# Mutating a nanobody against plant IMP3

A lysine on one helix of the target offers a binder two things: a charged tip for salt bridges and a hydrocarbon stem for packing. The target is the U3 small nucleolar ribonucleoprotein protein IMP3 of flowering plants, and the binder is a nanobody. All structures and binding changes here are computed, not measured in the lab.

Target sequence: MLTERDDYKKYSSICRTVQKLVNVLKQLDPRDPYRIEMTDNLLEKLYNMGVISTKRSLAKCERLSVSSFCRRRLACVLMYLKFAEHLKEAVTYIQQGHIRVGPDTITDPAFLVTRNMEDFVTWVDSSKIKRKLDTYNEKLDDYDAMN

Starting nanobody: QVQLQESGGGLVQAGGSLRLSCAASGNTKDIITMGWYRQAPGKERELVASIFGVVKTKYADSVKGRFTISRDNAKNTVYLQMNSLKPEDTAVYYCAAQTLDLALGSAITDGPVDYWGQGTQVTVSS

A model of the two together, with the target as the first chain:
Amino acid sequence: MLTERDDYKKYSSICRTVQKLVNVLKQLDPRDPYRIEMTDNLLEKLYNMGVISTKRSLAKCERLSVSSFCRRRLACVLMYLKFAEHLKEAVTYIQQGHIRVGPDTITDPAFLVTRNMEDFVTWVDSSKIKRKLDTYNEKLDDYDAMN
Amino acid sequence: QVQLQESGGGLVQAGGSLRLSCAASGNTKDIITMGWYRQAPGKERELVASIFGVVKTKYADSVKGRFTISRDNAKNTVYLQMNSLKPEDTAVYYCAAQTLDLALGSAITDGPVDYWGQGTQVTVSS
Repeated sequence: MLTERDDYKKYSSICRTVQKLVNVLKQLDPRDPYRIEMTDNLLEKLYNMGVISTKRSLAKCERLSVSSFCRRRLACVLMYLKFAEHLKEAVTYIQQGHIRVGPDTITDPAFLVTRNMEDFVTWVDSSKIKRKLDTYNEKLDDYDAMN
Repeated sequence: QVQLQESGGGLVQAGGSLRLSCAASGNTKDIITMGWYRQAPGKERELVASIFGVVKTKYADSVKGRFTISRDNAKNTVYLQMNSLKPEDTAVYYCAAQTLDLALGSAITDGPVDYWGQGTQVTVSS
């Protein structure tokens, strides 16, 4: 999925800012309290967002790219979670209000899903898509209209 | 949320000195840049000085050599030492902070400042 120009600028700006911060931190004494605290804070924020895979070192932060953030968009997360097979399908489900993250219905396909939010992405209970899926599955096994 | 509180403004004669302070409170661990902007009557707000991390400083050309920015991370406080003040330095001085916000609020893409103080008046008499 290609990022819209505005989203690309936002993700690129974050990547540049993170790279700049990493460069500053690496130049400080390893025992500098600011380096220690800011490194931990940076790693925690990026890990919780799901854009880096480990909190062990700043090395992963240097590889941060626009695509790292694109994969955290709700539309991309839906494909990863198998709610949709194609990106356009995922975008449609979100825009039509069929998807919630925790208690909230999210209609923005660009909504960034944190690592913790990922477990709470699901269908809205009244979703027609969910009812169609339930009806289809019942036809394959034994028909029963579940809602 | 971050709150910024300036202090140290006032009236001073040309050639004099002032030291501005700005204390940050709230979610200060997210702050990556602090700095000072100023706005003279009828003019746009402009960058005076900023400090990224604790070491990388930037100054407006008009204040280089006269103003010094420094940051006390233990107190989340930034200072602006203003020496050799000129009448042209008369303005409201605003403390500014930039945070790293991965939810991609507009502040990262639209400009370098996420939070502003209320401002403190600096007046330099000739």

Numbering runs sequentially along each chain, without an antibody scheme. That lysine, target Lys45, initially meets binder Asp30 in the CDR1 loop and Leu100 and Leu102 in CDR3. In CDR2, Phe52 rests against target Lys20, Leu21 and Val24.

## Trial 1: I31Y+I32L+L100W

Under I31Y+I32L+L100W, the interface is predicted to become much weaker. Binder Leu100 originally lies against target Lys45, while both isoleucines only graze the target. Tryptophan may be too bulky, but the variant has no reliable pose to inspect.

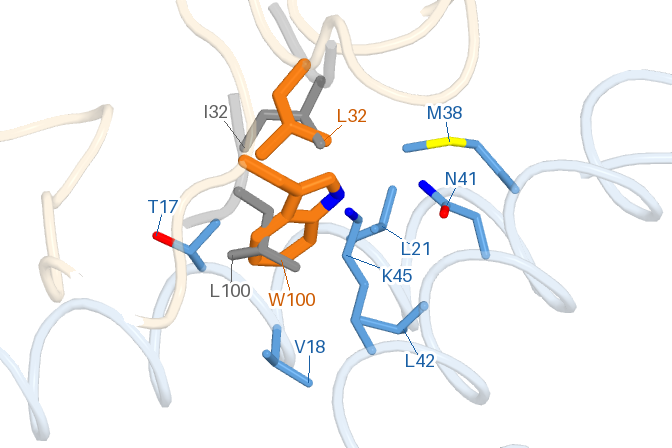
L100W and I32L near target Leu21, Met38 and Lys45, with old side chains gray, new ones orange and target residues blue. In every panel, a dashed line is a polar contact in that particular model; the text counts only contacts that most of the models share.

## Trial 2: D30H+F52M+G53N

Consider D30H+F52M+G53N: predicted affinity falls far below that of the running best, still the starting design. The mutations replace the acid paired with target Lys45 and the ring covering target Leu21 and Val24. Either loss could matter, though the variant cannot be placed with confidence.

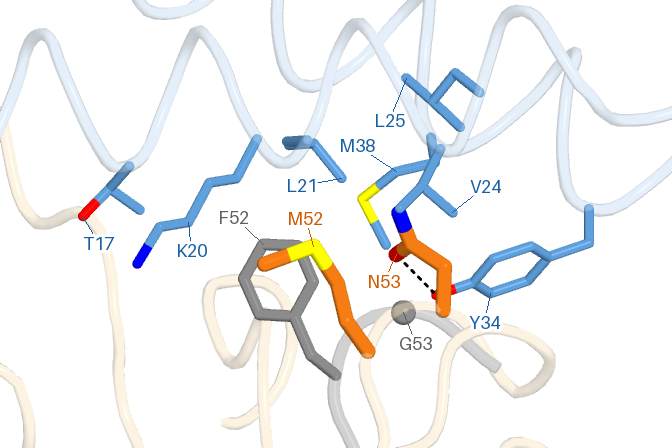
F52M and G53N near target Lys20, Leu21, Val24 and Tyr34.

## Trial 3: K29F+G53A+T109S

Following K29F+G53A+T109S, the nanobody is predicted to bind more strongly. Its Phe29 keeps a backbone hydrogen bond to target Asn41 and adds packing against Glu37. The new methyl of Ala53 reaches target Val24, while Ser109 makes no lasting contact. Added packing plausibly helps, and this becomes the running best.

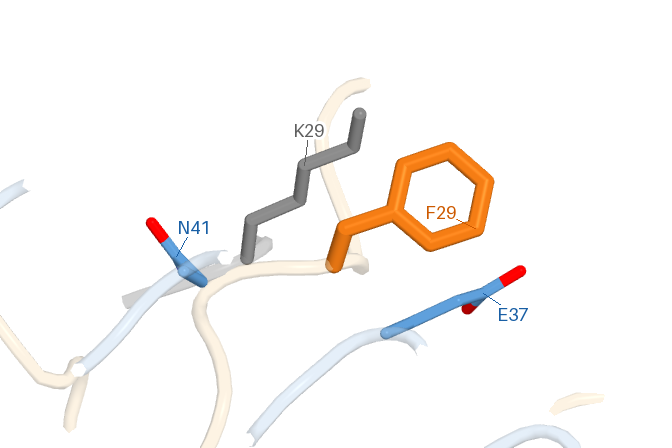
K29F beside target Glu37 and Asn41.

## Trial 4: I32Q+G105A

Under I32Q+G105A, the modelled interface becomes much weaker. In the running best, Ile32 leans on target Met38, which polar glutamine only skims, suggesting a preference for hydrocarbon. Binder position 105 also loses its faint contacts, so the cause may be shared.

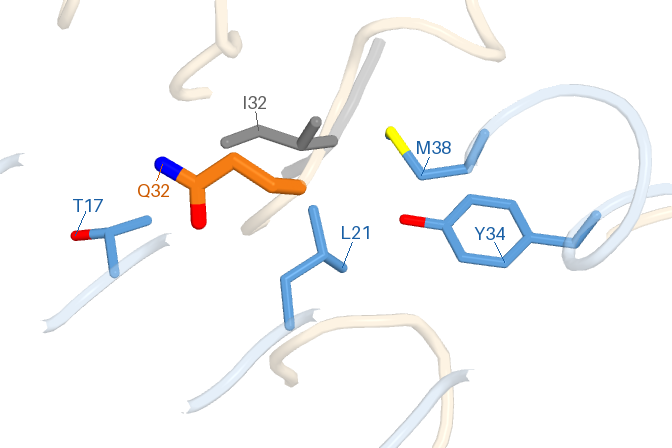
I32Q among target Thr17, Leu21, Tyr34 and Met38.

## Trial 5: V55T+L100G

Consider V55T+L100G: expected affinity drops sharply, and no dependable pose emerges. Glycine deletes the side chain lying against target Asn41, Leu42 and Lys45, while threonine brings a hydroxyl to a contact with target Val24. Both probably cost nonpolar packing.

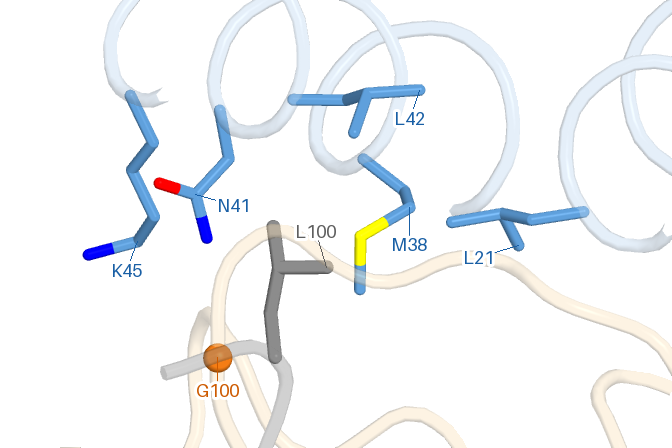
L100G, laid onto the earlier pose, near target Asn41, Leu42 and Lys45.

## Trial 6: I108Y+D114Y

Following I108Y+D114Y, predicted binding is stronger. Binder Ile108 has no stable partner, whereas Tyr108 reaches target Met49 and Leu112, nonpolar residues suited to a broad ring. Binder Ala107 also gains target Phe69, and Asp110 pairs with target Lys10. Since Tyr114 makes no steady contact, Tyr108 seems the likelier contributor. Both mutations carry forward.

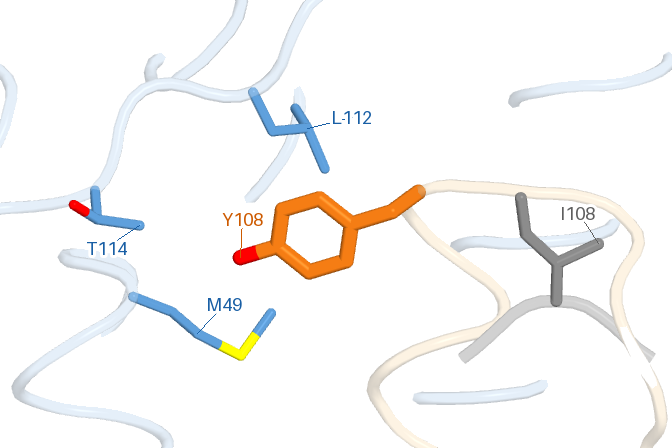
I108Y near target Met49, Leu112 and Thr114, with the old binder laid onto the new pose.

## Trial 7: V54R+Q98M+S109N

Under V54R+Q98M+S109N, the computed interface becomes stronger. Arg54 lies against target Tyr34 as valine did, Met98 has no steady partner, and Asn109 only brushes target Lys10. Binder Asp30 regains a hydrogen bond to target Asn41, but other CDR1 contacts disappear. The contacts do not explain the gain. This becomes the running best.

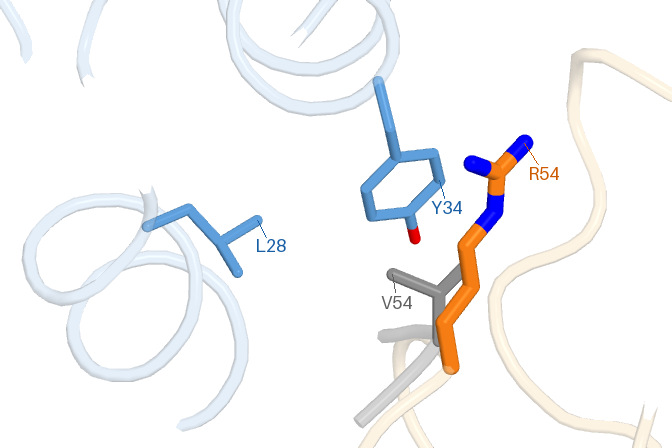
V54R beside target Leu28 and Tyr34.

## Trial 8: R54L+Y108R+D110E

Consider R54L+Y108R+D110E: predicted affinity is greatly lowered. Leu54 still meets target Tyr34, but Arg108 abandons the tyrosine's patch of target Met49, Leu112 and Thr114, where a charge probably fits poorly. The longer Glu110 loses the salt bridge to target Lys10, and the binder shifts.

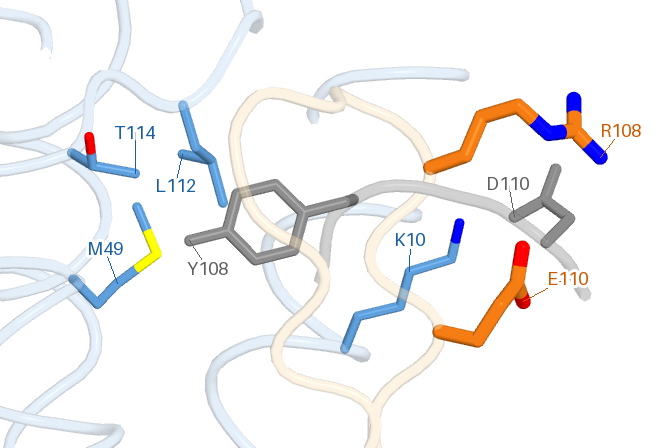
Y108R and D110E near target Lys10, Met49, Leu112 and Thr114.

## Trial 9: L104I+Y108H

Following L104I+Y108H, the nanobody is expected to bind far more weakly. Its Leu104 sits against target Lys45, Leu46 and Met49; in the altered pose, Ile104 meets target Thr114 instead and His108 disengages. Isoleucine branches closer to the backbone and histidine is smaller and more polar than tyrosine, so either could spoil the fit.

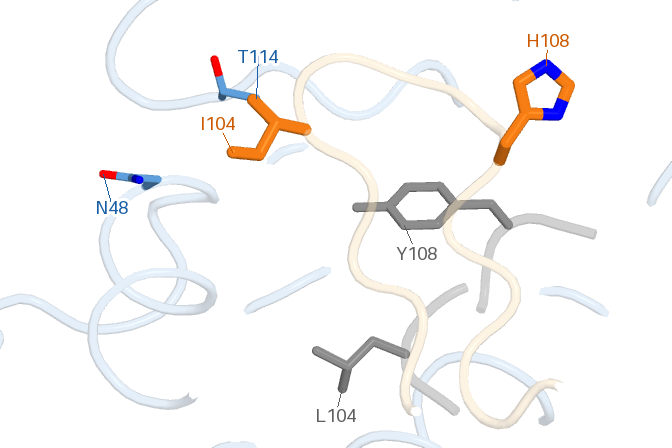
L104I and Y108H near target Asn48 and Thr114, with the old binder laid onto the new pose.

## Trial 10: F29Y+F52L+D101R

Under F29Y+F52L+D101R, the predicted interface is about as strong as before. Tyr29 gains packing against target Pro33, Tyr34 and Glu37, while the smaller Leu52 lets go of target Leu21. Target Lys45 loses its salt bridges to binder positions 30 and 101. Gains and losses may cancel, and the running best stands.

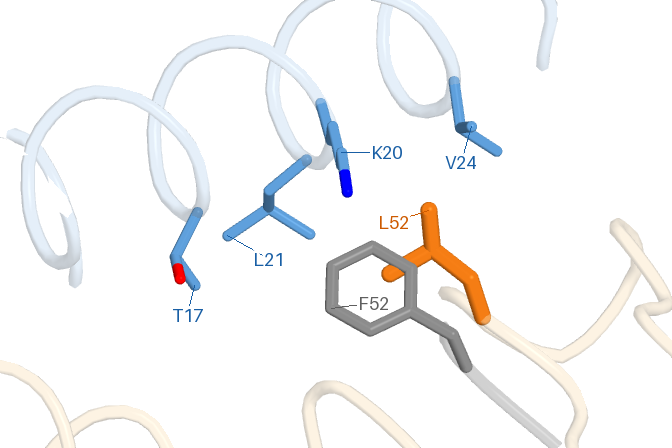
F52L beside target Lys20, Leu21 and Val24.

## Trial 11: D30E+R54N+L104G

Consider D30E+R54N+L104G: modelled affinity is lowered. Glu30 keeps the salt bridge to target Lys45, and Asn54 still meets target Tyr34. Gly104, however, cannot replace leucine's packing, which may explain why the binder moves and its Leu100 leaves target Asn41, Leu42 and Lys45.

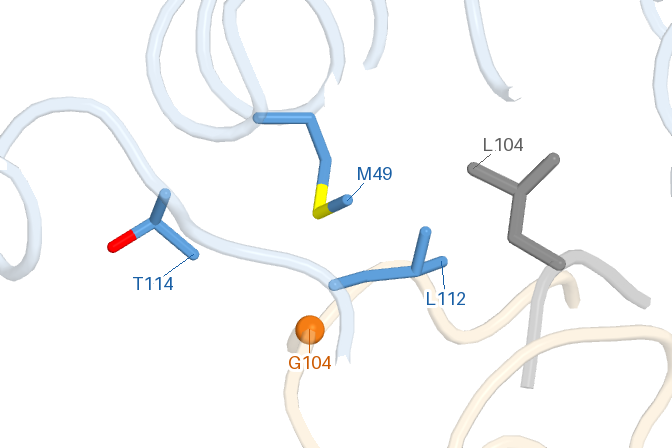
L104G near target Met49, Leu112 and Thr114, with the old binder laid onto the new pose.

## Trial 12: L100M+Y108R

Following L100M+Y108R, predicted binding is weaker. Flexible, nonpolar Met100 keeps leucine's partners, but Arg108 holds only target Leu112, giving up Met49 and Thr114. Losing the ring is the likelier cause, although it is not tested alone.

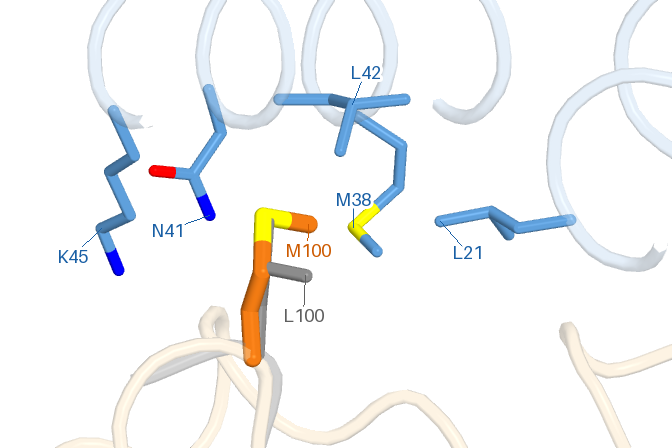
L100M beside target Asn41, Leu42 and Lys45.

## Trial 13: A103V+S106L

Under A103V+S106L, the computed interface is neither clearly stronger nor weaker. Both larger side chains turn a glancing touch on target Ile14 into packing, while binder Ile32 trades target Met38 for Leu21. Covering Ile14 apparently adds little, and neither mutation is kept.

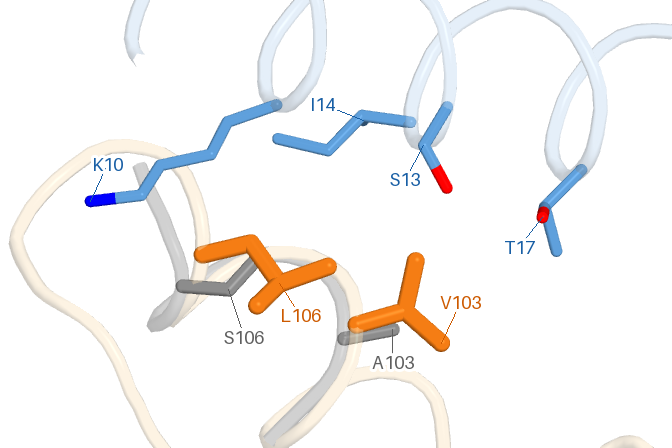
S106L and A103V near target Lys10, Ile14 and Thr17.

## Trial 14: D30S+S106A

Consider D30S+S106A: predicted affinity is essentially unchanged. Ser30 gives up the hydrogen bond to target Asn41 and the salt bridge to Lys45. Meanwhile Ala106 meets target Ile14, and Phe29 settles against target Pro33 and Glu37. The polar bonds seem dispensable or compensated. The running best stays.

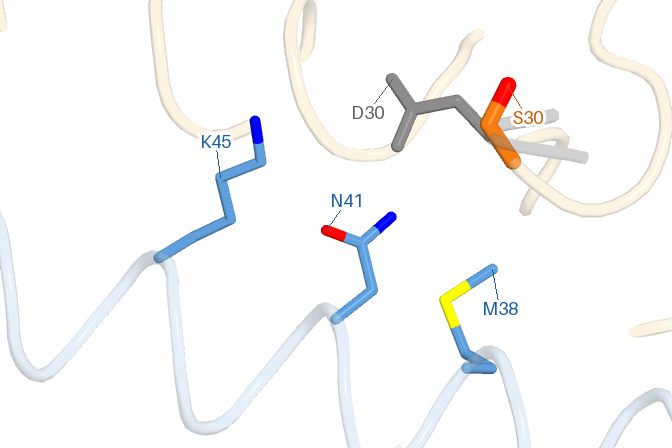
D30S beside target Met38, Asn41 and Lys45.

## Trial 15: K56Q+D101E

Following K56Q+D101E, the nanobody is predicted to bind about as strongly as before. Gln56 lies against target Val24 as lysine did, suggesting that this contact needs no charge. Glu101 loses the salt bridge to target Lys45 at little apparent cost. Neither mutation is kept.

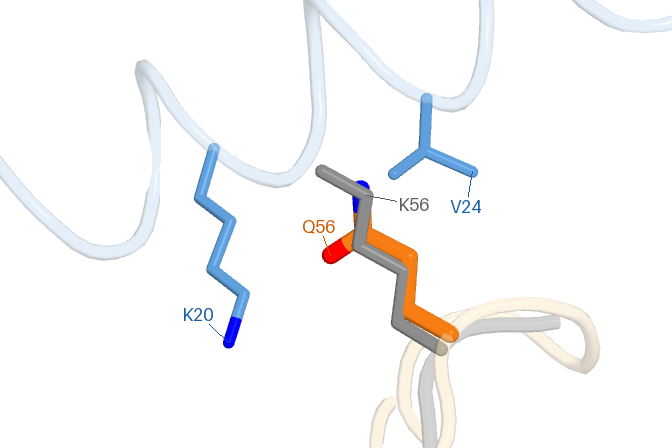
K56Q beside target Lys20 and Val24.

## Trial 16: F52V+L100I

Under F52V+L100I, the modelled interface becomes much weaker. Short Val52 retains target Val24 but loses Lys20 and Leu21, whereas Ile100 keeps leucine's partners and adds target Met38. This points toward lost reach at position 52, without clearing the isoleucine.

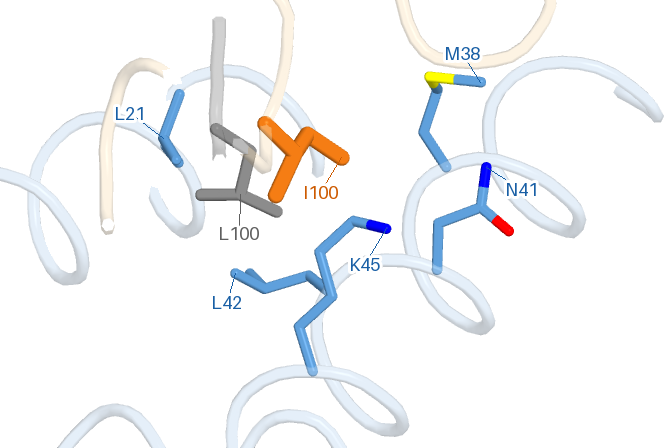
L100I beside target Met38, Asn41, Leu42 and Lys45.

## Trial 17: F29L+L100I+L104N

Consider F29L+L100I+L104N: expected affinity falls steeply. Leu29 makes a backbone hydrogen bond to target Asn41, but the binder is displaced. Its Ile100 moves to target Thr17, and Asn104 leaves target Lys45, Leu46 and Met49. A polar amide probably suits that largely nonpolar surface poorly.

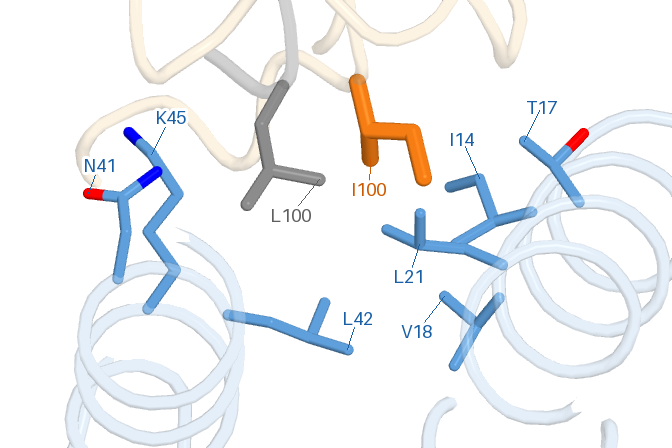
L100I with target Thr17, Asn41, Leu42 and Lys45.

## Trial 18: D30N+R54Y

Following D30N+R54Y, predicted binding stays about the same. Neutral Asn30 loses the bonds to target Asn41 and Lys45, while Tyr54 keeps contact with target Tyr34. New packing of Phe29 against target Pro33, Tyr34 and Glu37 may compensate. Neither mutation is kept.

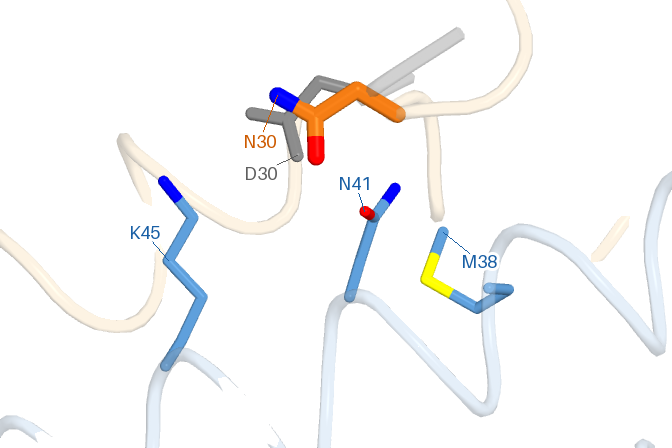
D30N beside target Met38, Asn41 and Lys45.

## The final design: K29F+G53A+V54R+Q98M+I108Y+T109N+D114Y

The overall best comes from trial 7, building on trials 3 and 6. It is predicted to bind far more strongly than the start, with a confidently modelled interface.

Final sequence: QVQLQESGGGLVQAGGSLRLSCAASGNTFDIITMGWYRQAPGKERELVASIFARVKTKYADSVKGRFTISRDNAKNTVYLQMNSLKPEDTAVYYCAAMTLDLALGSAYNDGPVYYWGQGTQVTVSS

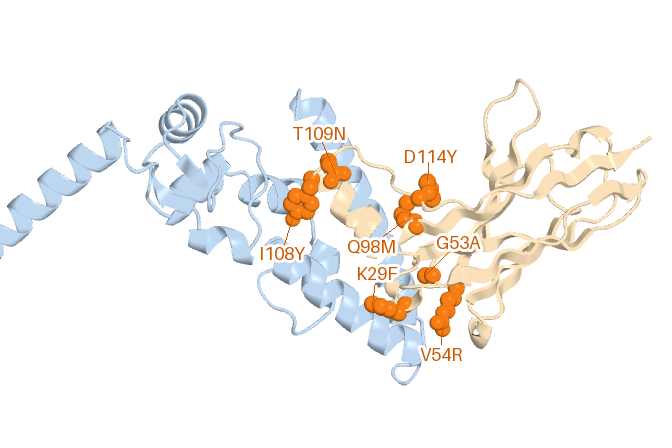
The final complex, with the target pale blue, the binder pale orange and side chains that differ from the start as orange spheres.

## What this target wants from a binder

Because mutations always come in groups, preferences at single positions are inferences. The predictions favor a nonpolar CDR3 surface: Leu100 against target Asn41, Leu42 and Lys45; Leu104 against target Lys45, Leu46 and Met49; and Tyr108 against target Met49, Leu112 and Thr114. Every variant replacing one of these fares worse.

They also favor Ile32 beside target Met38, small Ala53 beside target Val24, and Phe52 across target Lys20, Leu21 and Val24, although Leu52 is tolerated in one combination. Binder positions 30, 54, 56 and 101 look more forgiving, and the salt bridges to target Lys45 appear replaceable. The bridge from Asp110 to target Lys10 may be worth keeping.

The predictions argue against shrinking binder position 52 to valine, placing polar amides at 32 or 104, or putting arginine or histidine at 108. Above all, they favor preserving both the size and the branching of Leu100 and Leu104.